The target is a bacterial aldehyde dehydrogenase, possibly a single domain of it.

Target sequence: MERNERNIDVLNDLIKINNDRVEGYQKAITNTGETDIDLRNIFNQMADESRGYLRELTDQVRRLGGEPASGSTAPGKVYRVWMDVKSGLSRSERKSVLEECEYGEDAAQKAYEKALDAENDLSPEVRSLVQREKNNLKASHNTIKSHRDMQRKAKK

Starting minibinder sequence: KKKSRKSRDREERREELLKKIAIIAQALAEIRKAFREEIREARRRRNRRDGRDDRGGDDRDRDDLEDLLDAFRFVQKWFQEMMEELLEELDQ

Structure prediction before any mutation:
Amino acid sequence: MERNERNIDVLNDLIKINNDRVEGYQKAITNTGETDIDLRNIFNQMADESRGYLRELTDQVRRLGGEPASGSTAPGKVYRVWMDVKSGLSRSERKSVLEECEYGEDAAQKAYEKALDAENDLSPEVRSLVQREKNNLKASHNTIKSHRDMQRKAKK
Amino acid sequence: KKKSRKSRDREERREELLKKIAIIAQALAEIRKAFREEIREARRRRNRRDGRDDRGGDDRDRDDLEDLLDAFRFVQKWFQEMMEELLEELDQ
Repeated sequence: MERNERNIDVLNDLIKINNDRVEGYQKAITNTGETDIDLRNIFNQMADESRGYLRELTDQVRRLGGEPASGSTAPGKVYRVWMDVKSGLSRSERKSVLEECEYGEDAAQKAYEKALDAENDLSPEVRSLVQREKNNLKASHNTIKSHRDMQRKAKK
Repeated sequence: KKKSRKSRDREERREELLKKIAIIAQALAEIRKAFREEIREARRRRNRRDGRDDRGGDDRDRDDLEDLLDAFRFVQKWFQEMMEELLEELDQ
């Protein structure tokens, strides 16, 4: 019972982070020009990954007898307000959008690292799920960084 | 038929600056809403833990507030820098 409650709290923290990620990439798509089809496809893939994680995390919360969280984090909401201001002031460039995505990827990595902290005493099944999602998120972070770097070189 | 070119340009620039200020004002309202939601969520977590010896409740609420304040400080610094640019433009 007490272990289940700790695992539920951790899973719900990660649900909120993945909601941040979905909303952040949706915002990035809105702020990316229609001619940047490669970036928009990548952003859609990232959002879809998090939708998959949301399903997996939600299933685990329910299996433990918990209520899945709805919504995103308050810091993420503040950050997306900032993204809106930049877009409304015409300060959302392709490179800037990718930098915003990197901030979100860093936040997701930190949340998953915190979730795996030994004091949370995750069950083996929950720990395995969280570790796999963390590994996939690292690969996604590297993809975003690579595209930012290619954006600098692709100015011709 | 028209105002001088400089007078018309100043009016257009002033209108554009006012639109940017309105965007910033709307953003502050959204940030205040995010603070209220976090305070409500922190109260909900505390009520759920009432009567239990749970070491994580107060620390988690403090960490969440720190994260929110860090996000606000970042955004506030950006807004301040943008406002300084807008004020410099007004002095032309």

Nothing here has been assayed: the structures and all effects on binding are a model's predictions.

## Variant 1: E30→A, E38→I, F72→V

The binder swaps E30→A and E38→I in helix 1 and F72→V in helix 2 together rank far lower than the parent (the best design so far, here the starting one). In the parent, E38 rests against target A74, while E30 and F72 only graze target V81 and V78, respectively. The variant cannot be placed reliably on the target, and no single swap can be blamed. All three are dropped.

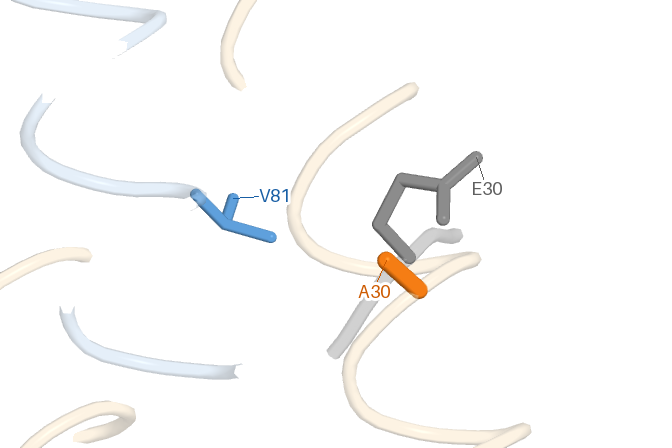
Binder E30→A near target V81, with the variant laid onto the parent's pose and the old side chain in gray, the new one in orange and the target in blue. These views use one predicted model apiece and draw its polar contacts as dashes; the discussion ignores those that don't recur across predictions.

## Variant 2: I23→F, R60→H, V75→F

Combining I23→F in helix 1 with R60→H and V75→F in helix 2 is expected to reduce affinity sharply. Beforehand, binder I23 meets target V85, binder V75 sits against target V78 and W82, and binder R60 forms a salt bridge with target D9. Afterwards there is no trustworthy pose. The phenyl rings may crowd sites that suit smaller side chains, and a mostly neutral histidine would be a poor partner for aspartate, but these effects cannot be separated. The parent stays.

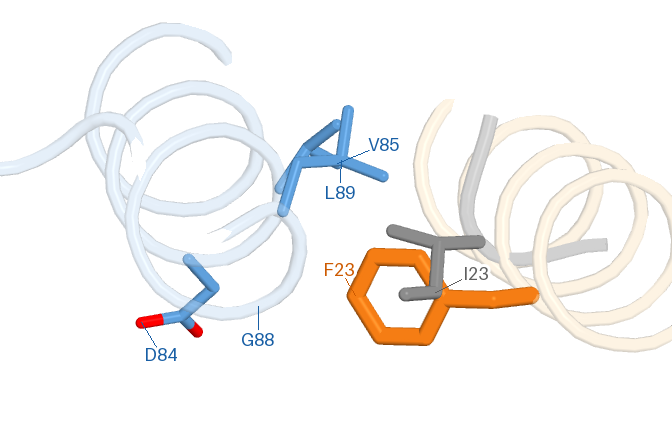
Binder I23→F beside target D84, V85, G88 and L89.

## Variant 3: F79→Y

With only F79→Y in helix 2, the binder underperforms badly in silico. F79 lies against target W82 and V85, whereas the tyrosine variant has no dependable placement. The only addition is a hydroxyl, so the cost may come from burying a polar group in a hydrophobic patch. F79 is retained.

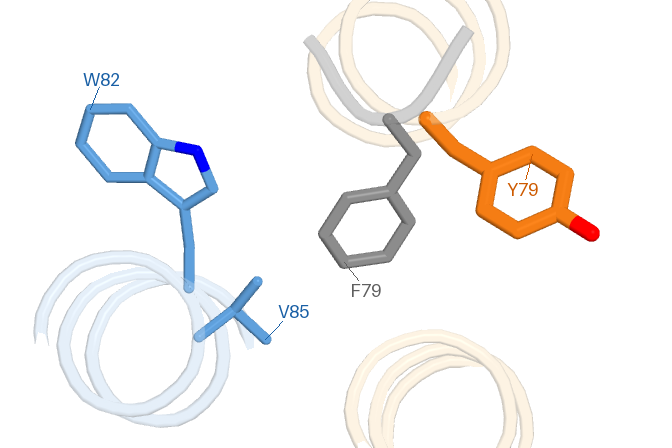
Binder F79→Y with target W82 and V85.

## Variant 4: K20→Q

K20→Q, in helix 1, ranks far below the parent. The lysine touches target L89, presumably through the hydrocarbon part of its side chain. With glutamine the complex is too uncertain for its contacts to explain the drop, and the swap is set aside.

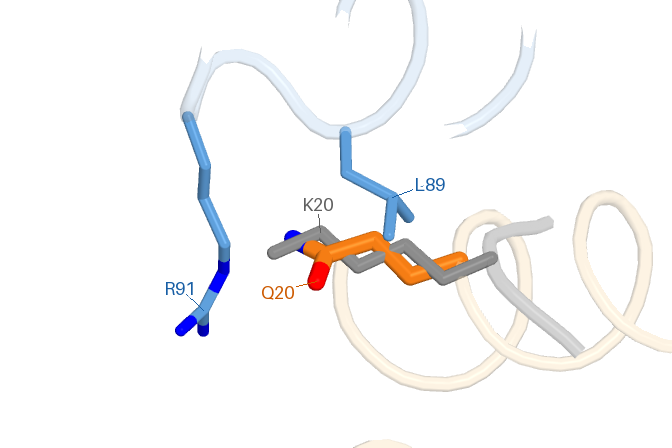
Binder K20→Q near target L89 and R91.

## Variant 5: A27→W

The helix 1 swap A27→W is expected to reduce affinity greatly. Alanine just brushes target V81 and V85, and no convincing pose emerges with tryptophan. A light contact need not mean spare room, and the indole may be too large to fit between the helices. A27 stays.

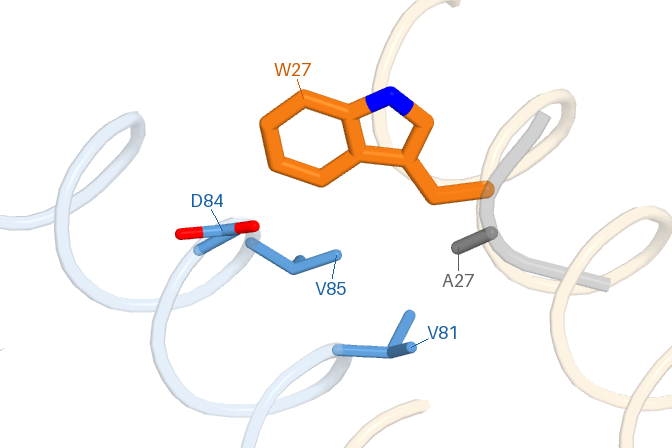
Binder A27→W with target V81, D84 and V85.

## Variant 6: R60→F

Making R60→F in helix 2 gives a variant that ranks much lower. Phenylalanine cannot reproduce the arginine's salt bridge with target D9, and the binder's position becomes uncertain. A positive charge probably suits this acidic spot, which also fits the result of the variant containing R60→H. The starting design remains the parent.

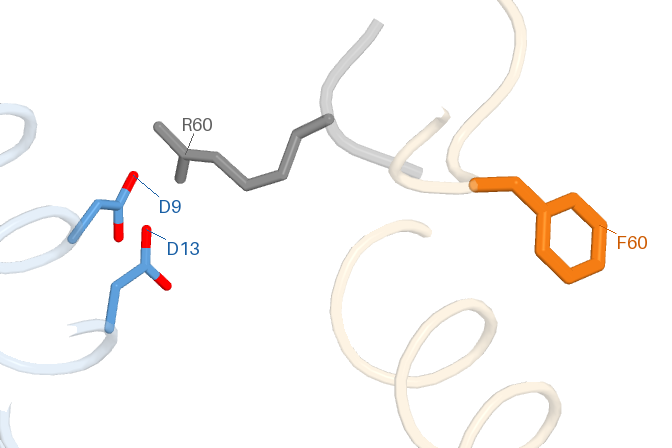
Binder R60→F near target D9 and D13, with the variant laid onto the parent's pose.

## Variant 7: A34→I

A34→I, in helix 1, outperforms the parent in silico by a wide margin. Alanine scarcely reaches target A74 and V78, while isoleucine settles against both and also meets target K77. The branched hydrophobic side chain seems to fill space that the methyl group leaves empty. This variant becomes the parent.

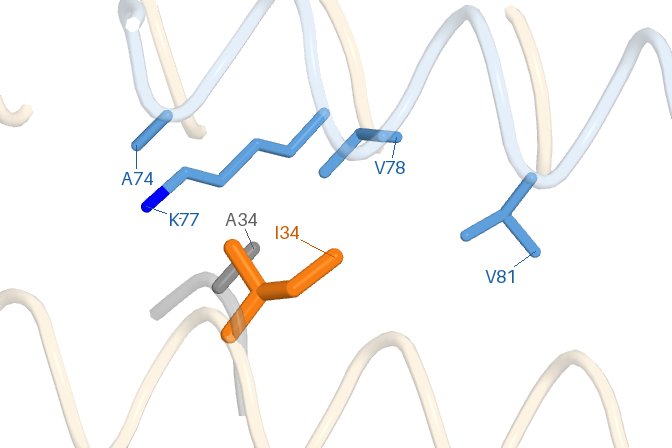
Binder A34→I among target A74, K77, V78 and V81.

## Variant 8: K20→Q with I34 present

Repeated on the new parent, K20→Q leaves the ranking about unchanged. Glutamine keeps the lysine's contact with target L89, binder I23 now reaches that leucine too, and the salt bridge between binder E85 and target R91 is lost. The contrast with variant 4 suggests that an interface reinforced by I34 tolerates a change that the starting one does not. The swap is not adopted here.

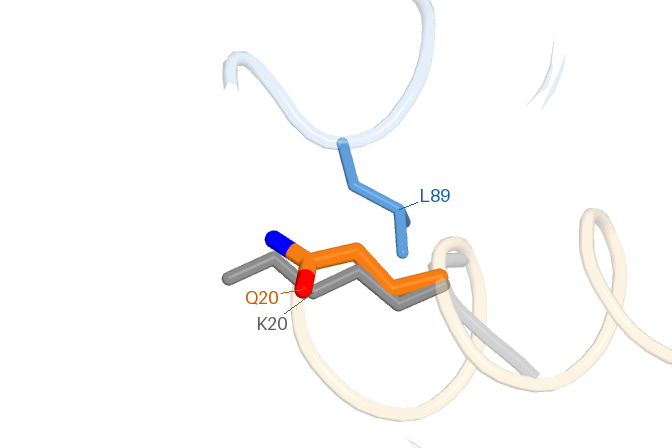
Binder K20→Q next to target L89.

## Variant 9: E85→R

The charge reversal E85→R in helix 2 is expected to have little effect on affinity. The glutamate's salt bridge with target R91 disappears, and arginine finds no lasting partner. Elsewhere, binder I23 and M82 lose contact with target G88 and R91, respectively, while binder D63 gains a salt bridge with target K114. The bridge at position 85 appears dispensable, or its loss is offset. The parent is unchanged.

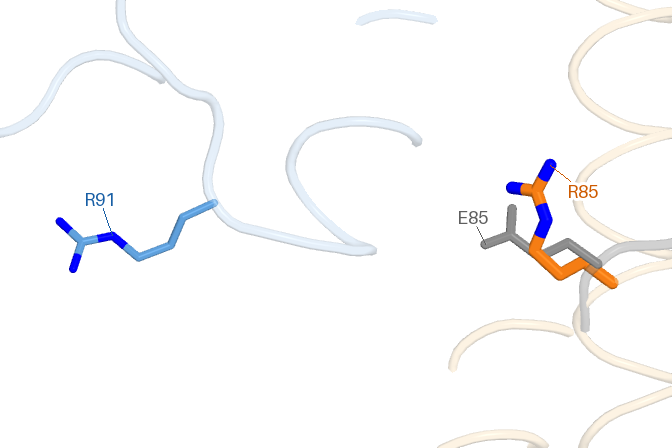
Binder E85→R with target R91.

## Variant 10: K20→Q, G56→Y, A71→V

Together, K20→Q in helix 1 and G56→Y and A71→V in helix 2 are expected to enhance affinity. Binder Q20 stays against target L89. Where glycine has no steady contact, Y56 lies against target R6 and N120 and hydrogen-bonds to the latter. Binder V71 keeps the alanine's contacts with target P75 and V78 and adds target Y79. Binder I23 also gains target L89, and binder D67 forms a salt bridge with target K110.

Since K20→Q alone is neutral on this parent, the added surface at 56, 71 or both is the likelier cause, though neither swap is tested alone. All three are carried forward in the new parent.

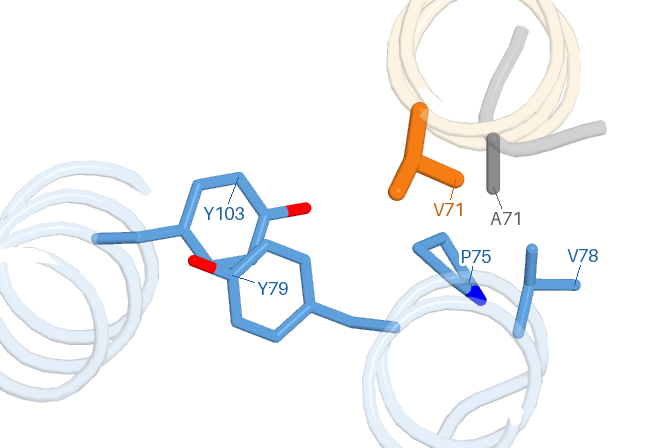
Binder A71→V among target P75, V78, Y79 and Y103.

## Variant 11: D50→G, Y56→R, D67→V

A variant with D50→G in the loop and Y56→R and D67→V in helix 2 ranks about level with the parent. Position 50 has no stable target contact either way. Binder R56 preserves the contact with target R6 and the hydrogen bond to target N120, though it no longer lies against that asparagine. Position 67 trades a salt bridge with target K110 for a hydrophobic contact with target P75. The effects may be small or may cancel, and none of the swaps is kept.

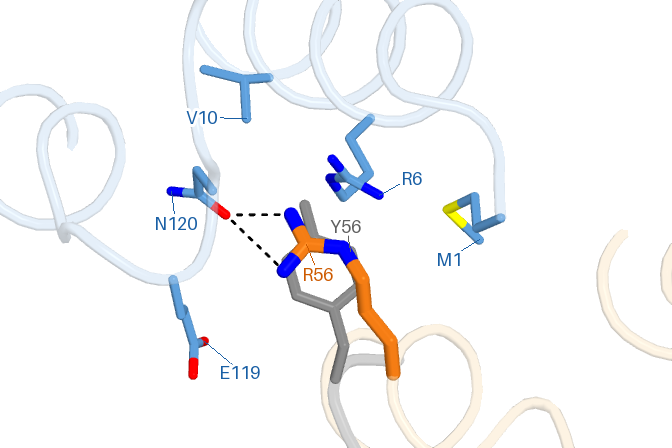
Binder Y56→R with target M1, R6, V10, E119 and N120.

## Variant 12: W78→R

In silico, the helix 2 swap W78→R performs much like the parent. Tryptophan covers target W82 and K86, arginine retains only W82, and binder I24 loses its contact with target L89. Arginine's long chain and flat head may partly stand in for the ring. The parent keeps W78.

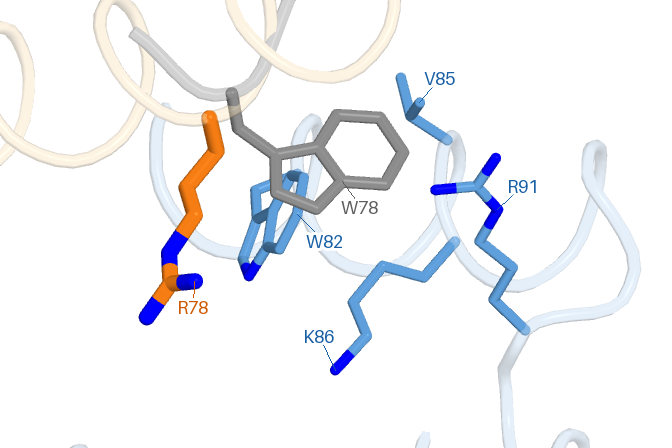
Binder W78→R near target W82, V85, K86 and R91.

## Variant 13: I24→K

I24→K, in helix 1, is expected to reduce affinity substantially. Lysine still touches target L89, as isoleucine does, but the binder shifts. Its Q20 and I23 come away from target L89, and I23 also leaves target V85. Binder I31 and Y56 pick up target V85 and D9, respectively, while binder D54 moves close to the like-charged D9. A charge in the hydrophobic cluster around target L89 probably unsettles the pose, even though the local contact survives. The swap is discarded.

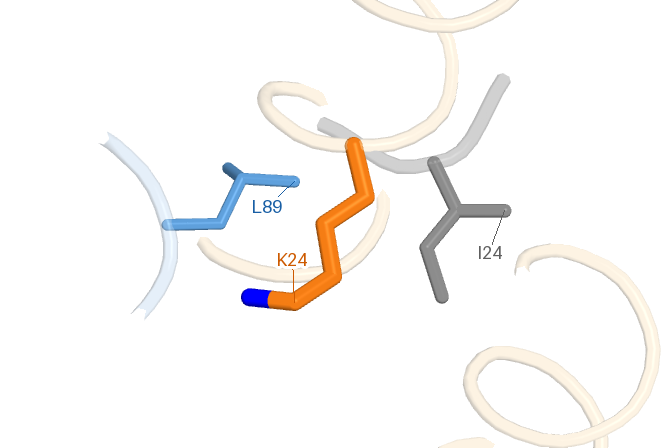
Binder I24→K beside target L89, with the parent laid onto the new pose.

## Variant 14: S4→Q

S4→Q, in the binder's N-terminal loop, makes no appreciable difference to the ranking. Neither polar side chain engages the target steadily, which fits the result. S4 remains.

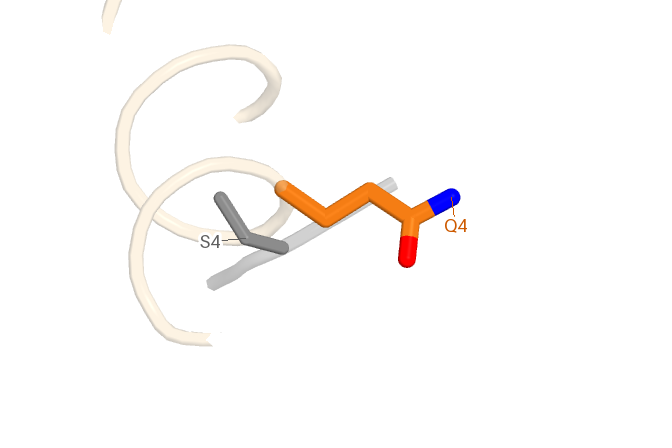
Binder S4→Q, with no target residue near enough to draw.

## Variant 15: I31→A, D53→G, W78→R

The combination of I31→A in helix 1, D53→G in the loop and W78→R in helix 2 underperforms in silico. Binder I31 fits against target V78 and V81, whereas alanine only skims V78. Position 53 has no steady contact before or after, and binder R78 again keeps target W82 but not K86. Binder Y56 loses its hydrogen bond to target N120 and meets target D9, while binder F74 gains target Y79.

Because W78→R alone is neutral, lost hydrophobic bulk at 31 is a plausible cause, but a more flexible loop or a joint effect cannot be excluded. The parent stands.

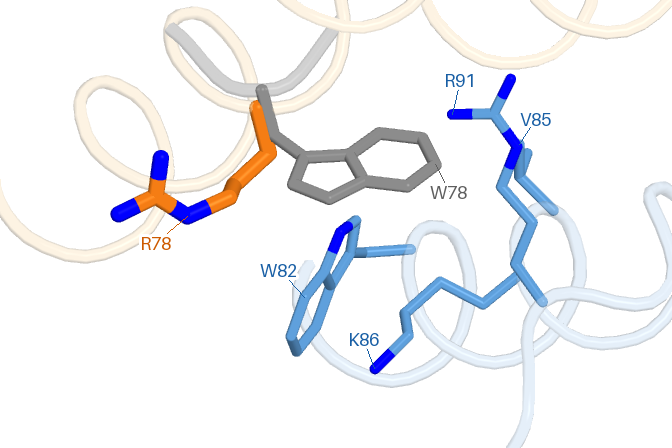
Binder W78→R with target W82, V85, K86 and R91.

## Variant 16: F35→V

Predicted affinity holds roughly steady with F35→V in helix 1. Neither side chain has a persistent target contact, though contacts rearrange elsewhere. Binder Y56 gives up target R6 and its hydrogen bond to target N120, instead touching target V10 and hydrogen-bonding to target D13. Binder R60 moves its packing from target D9 to D13. This region seems to allow more than one comparable arrangement. The swap is not kept.

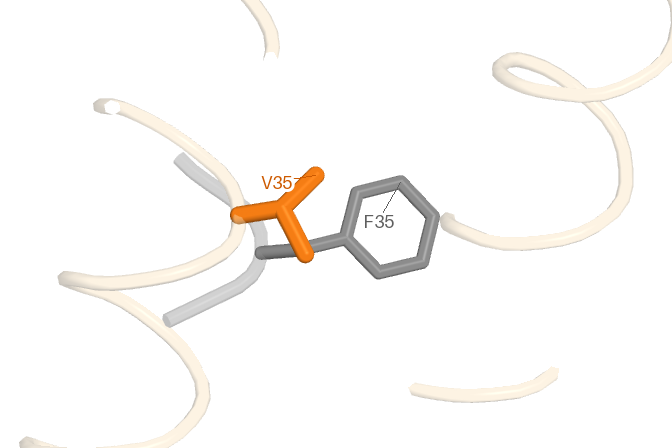
Binder F35→V, with no target residue within drawing distance.

## Variant 17: E30→D

The conservative helix 1 swap E30→D ranks alongside the parent. Both acids only graze target V81, so shortening the side chain while keeping its charge probably alters little. E30 stays.

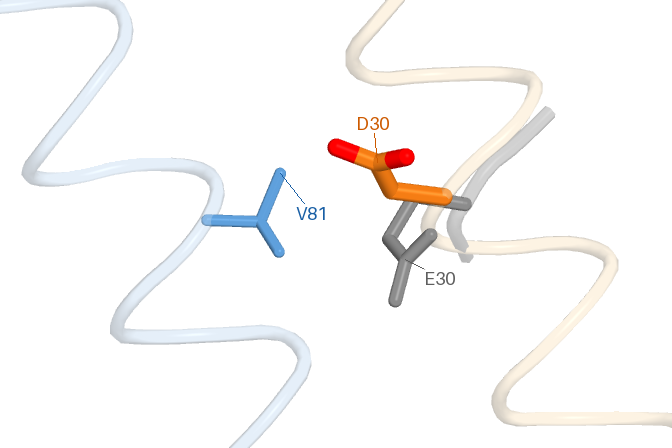
Binder E30→D near target V81.

## Final design and target preferences

The best design is variant 10, which carries K20→Q, A34→I, G56→Y and A71→V. It ranks far higher than the start, and its interface is predicted with confidence.

Final sequence: KKKSRKSRDREERREELLKQIAIIAQALAEIRKIFREEIREARRRRNRRDGRDDRYGDDRDRDDLEDLLDVFRFVQKWFQEMMEELLEELDQ

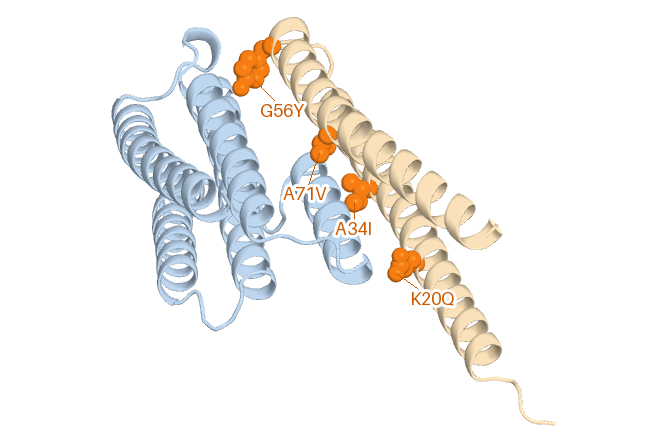
The whole final complex, with the target in pale blue, the binder in pale orange and the side chains that differ from the start as orange spheres.

The predictions favor a binder whose two helices cover the largely hydrophobic target surface from A74 to L89. On binder helix 1, that means aliphatic side chains: I23 and I24 around target L89, I31 against target V78 and V81, and I34 against target A74, K77 and V78. Isoleucine at 34 is the only gain traced to a single swap. On binder helix 2, L68 and V71 flank target P75, while F74, V75, W78 and F79 surround target W82, and M82 reaches target L89 and R91.

Beyond this core, the modelled interface pairs opposite charges: binder R60 with target D9 and D13, binder R52 with target E5, and binder D63 and D67 with target K114 and K110, respectively. Binder position 56 accommodates a large hydrogen-bonding side chain such as tyrosine or arginine. Positions 4, 30, 35, 78 and 85 tolerate the single swaps tried, and 20 accepts glutamine once I34 is present.

The predictions argue against giving the binder a lysine at 24, a hydroxyl on the ring at 79, tryptophan's bulk at 27, or a hydrophobic ring in place of the charge at 60. Less certainly, since the evidence comes from combined swaps, they also disfavor trimming I31 or enlarging I23 and V75 to phenylalanine.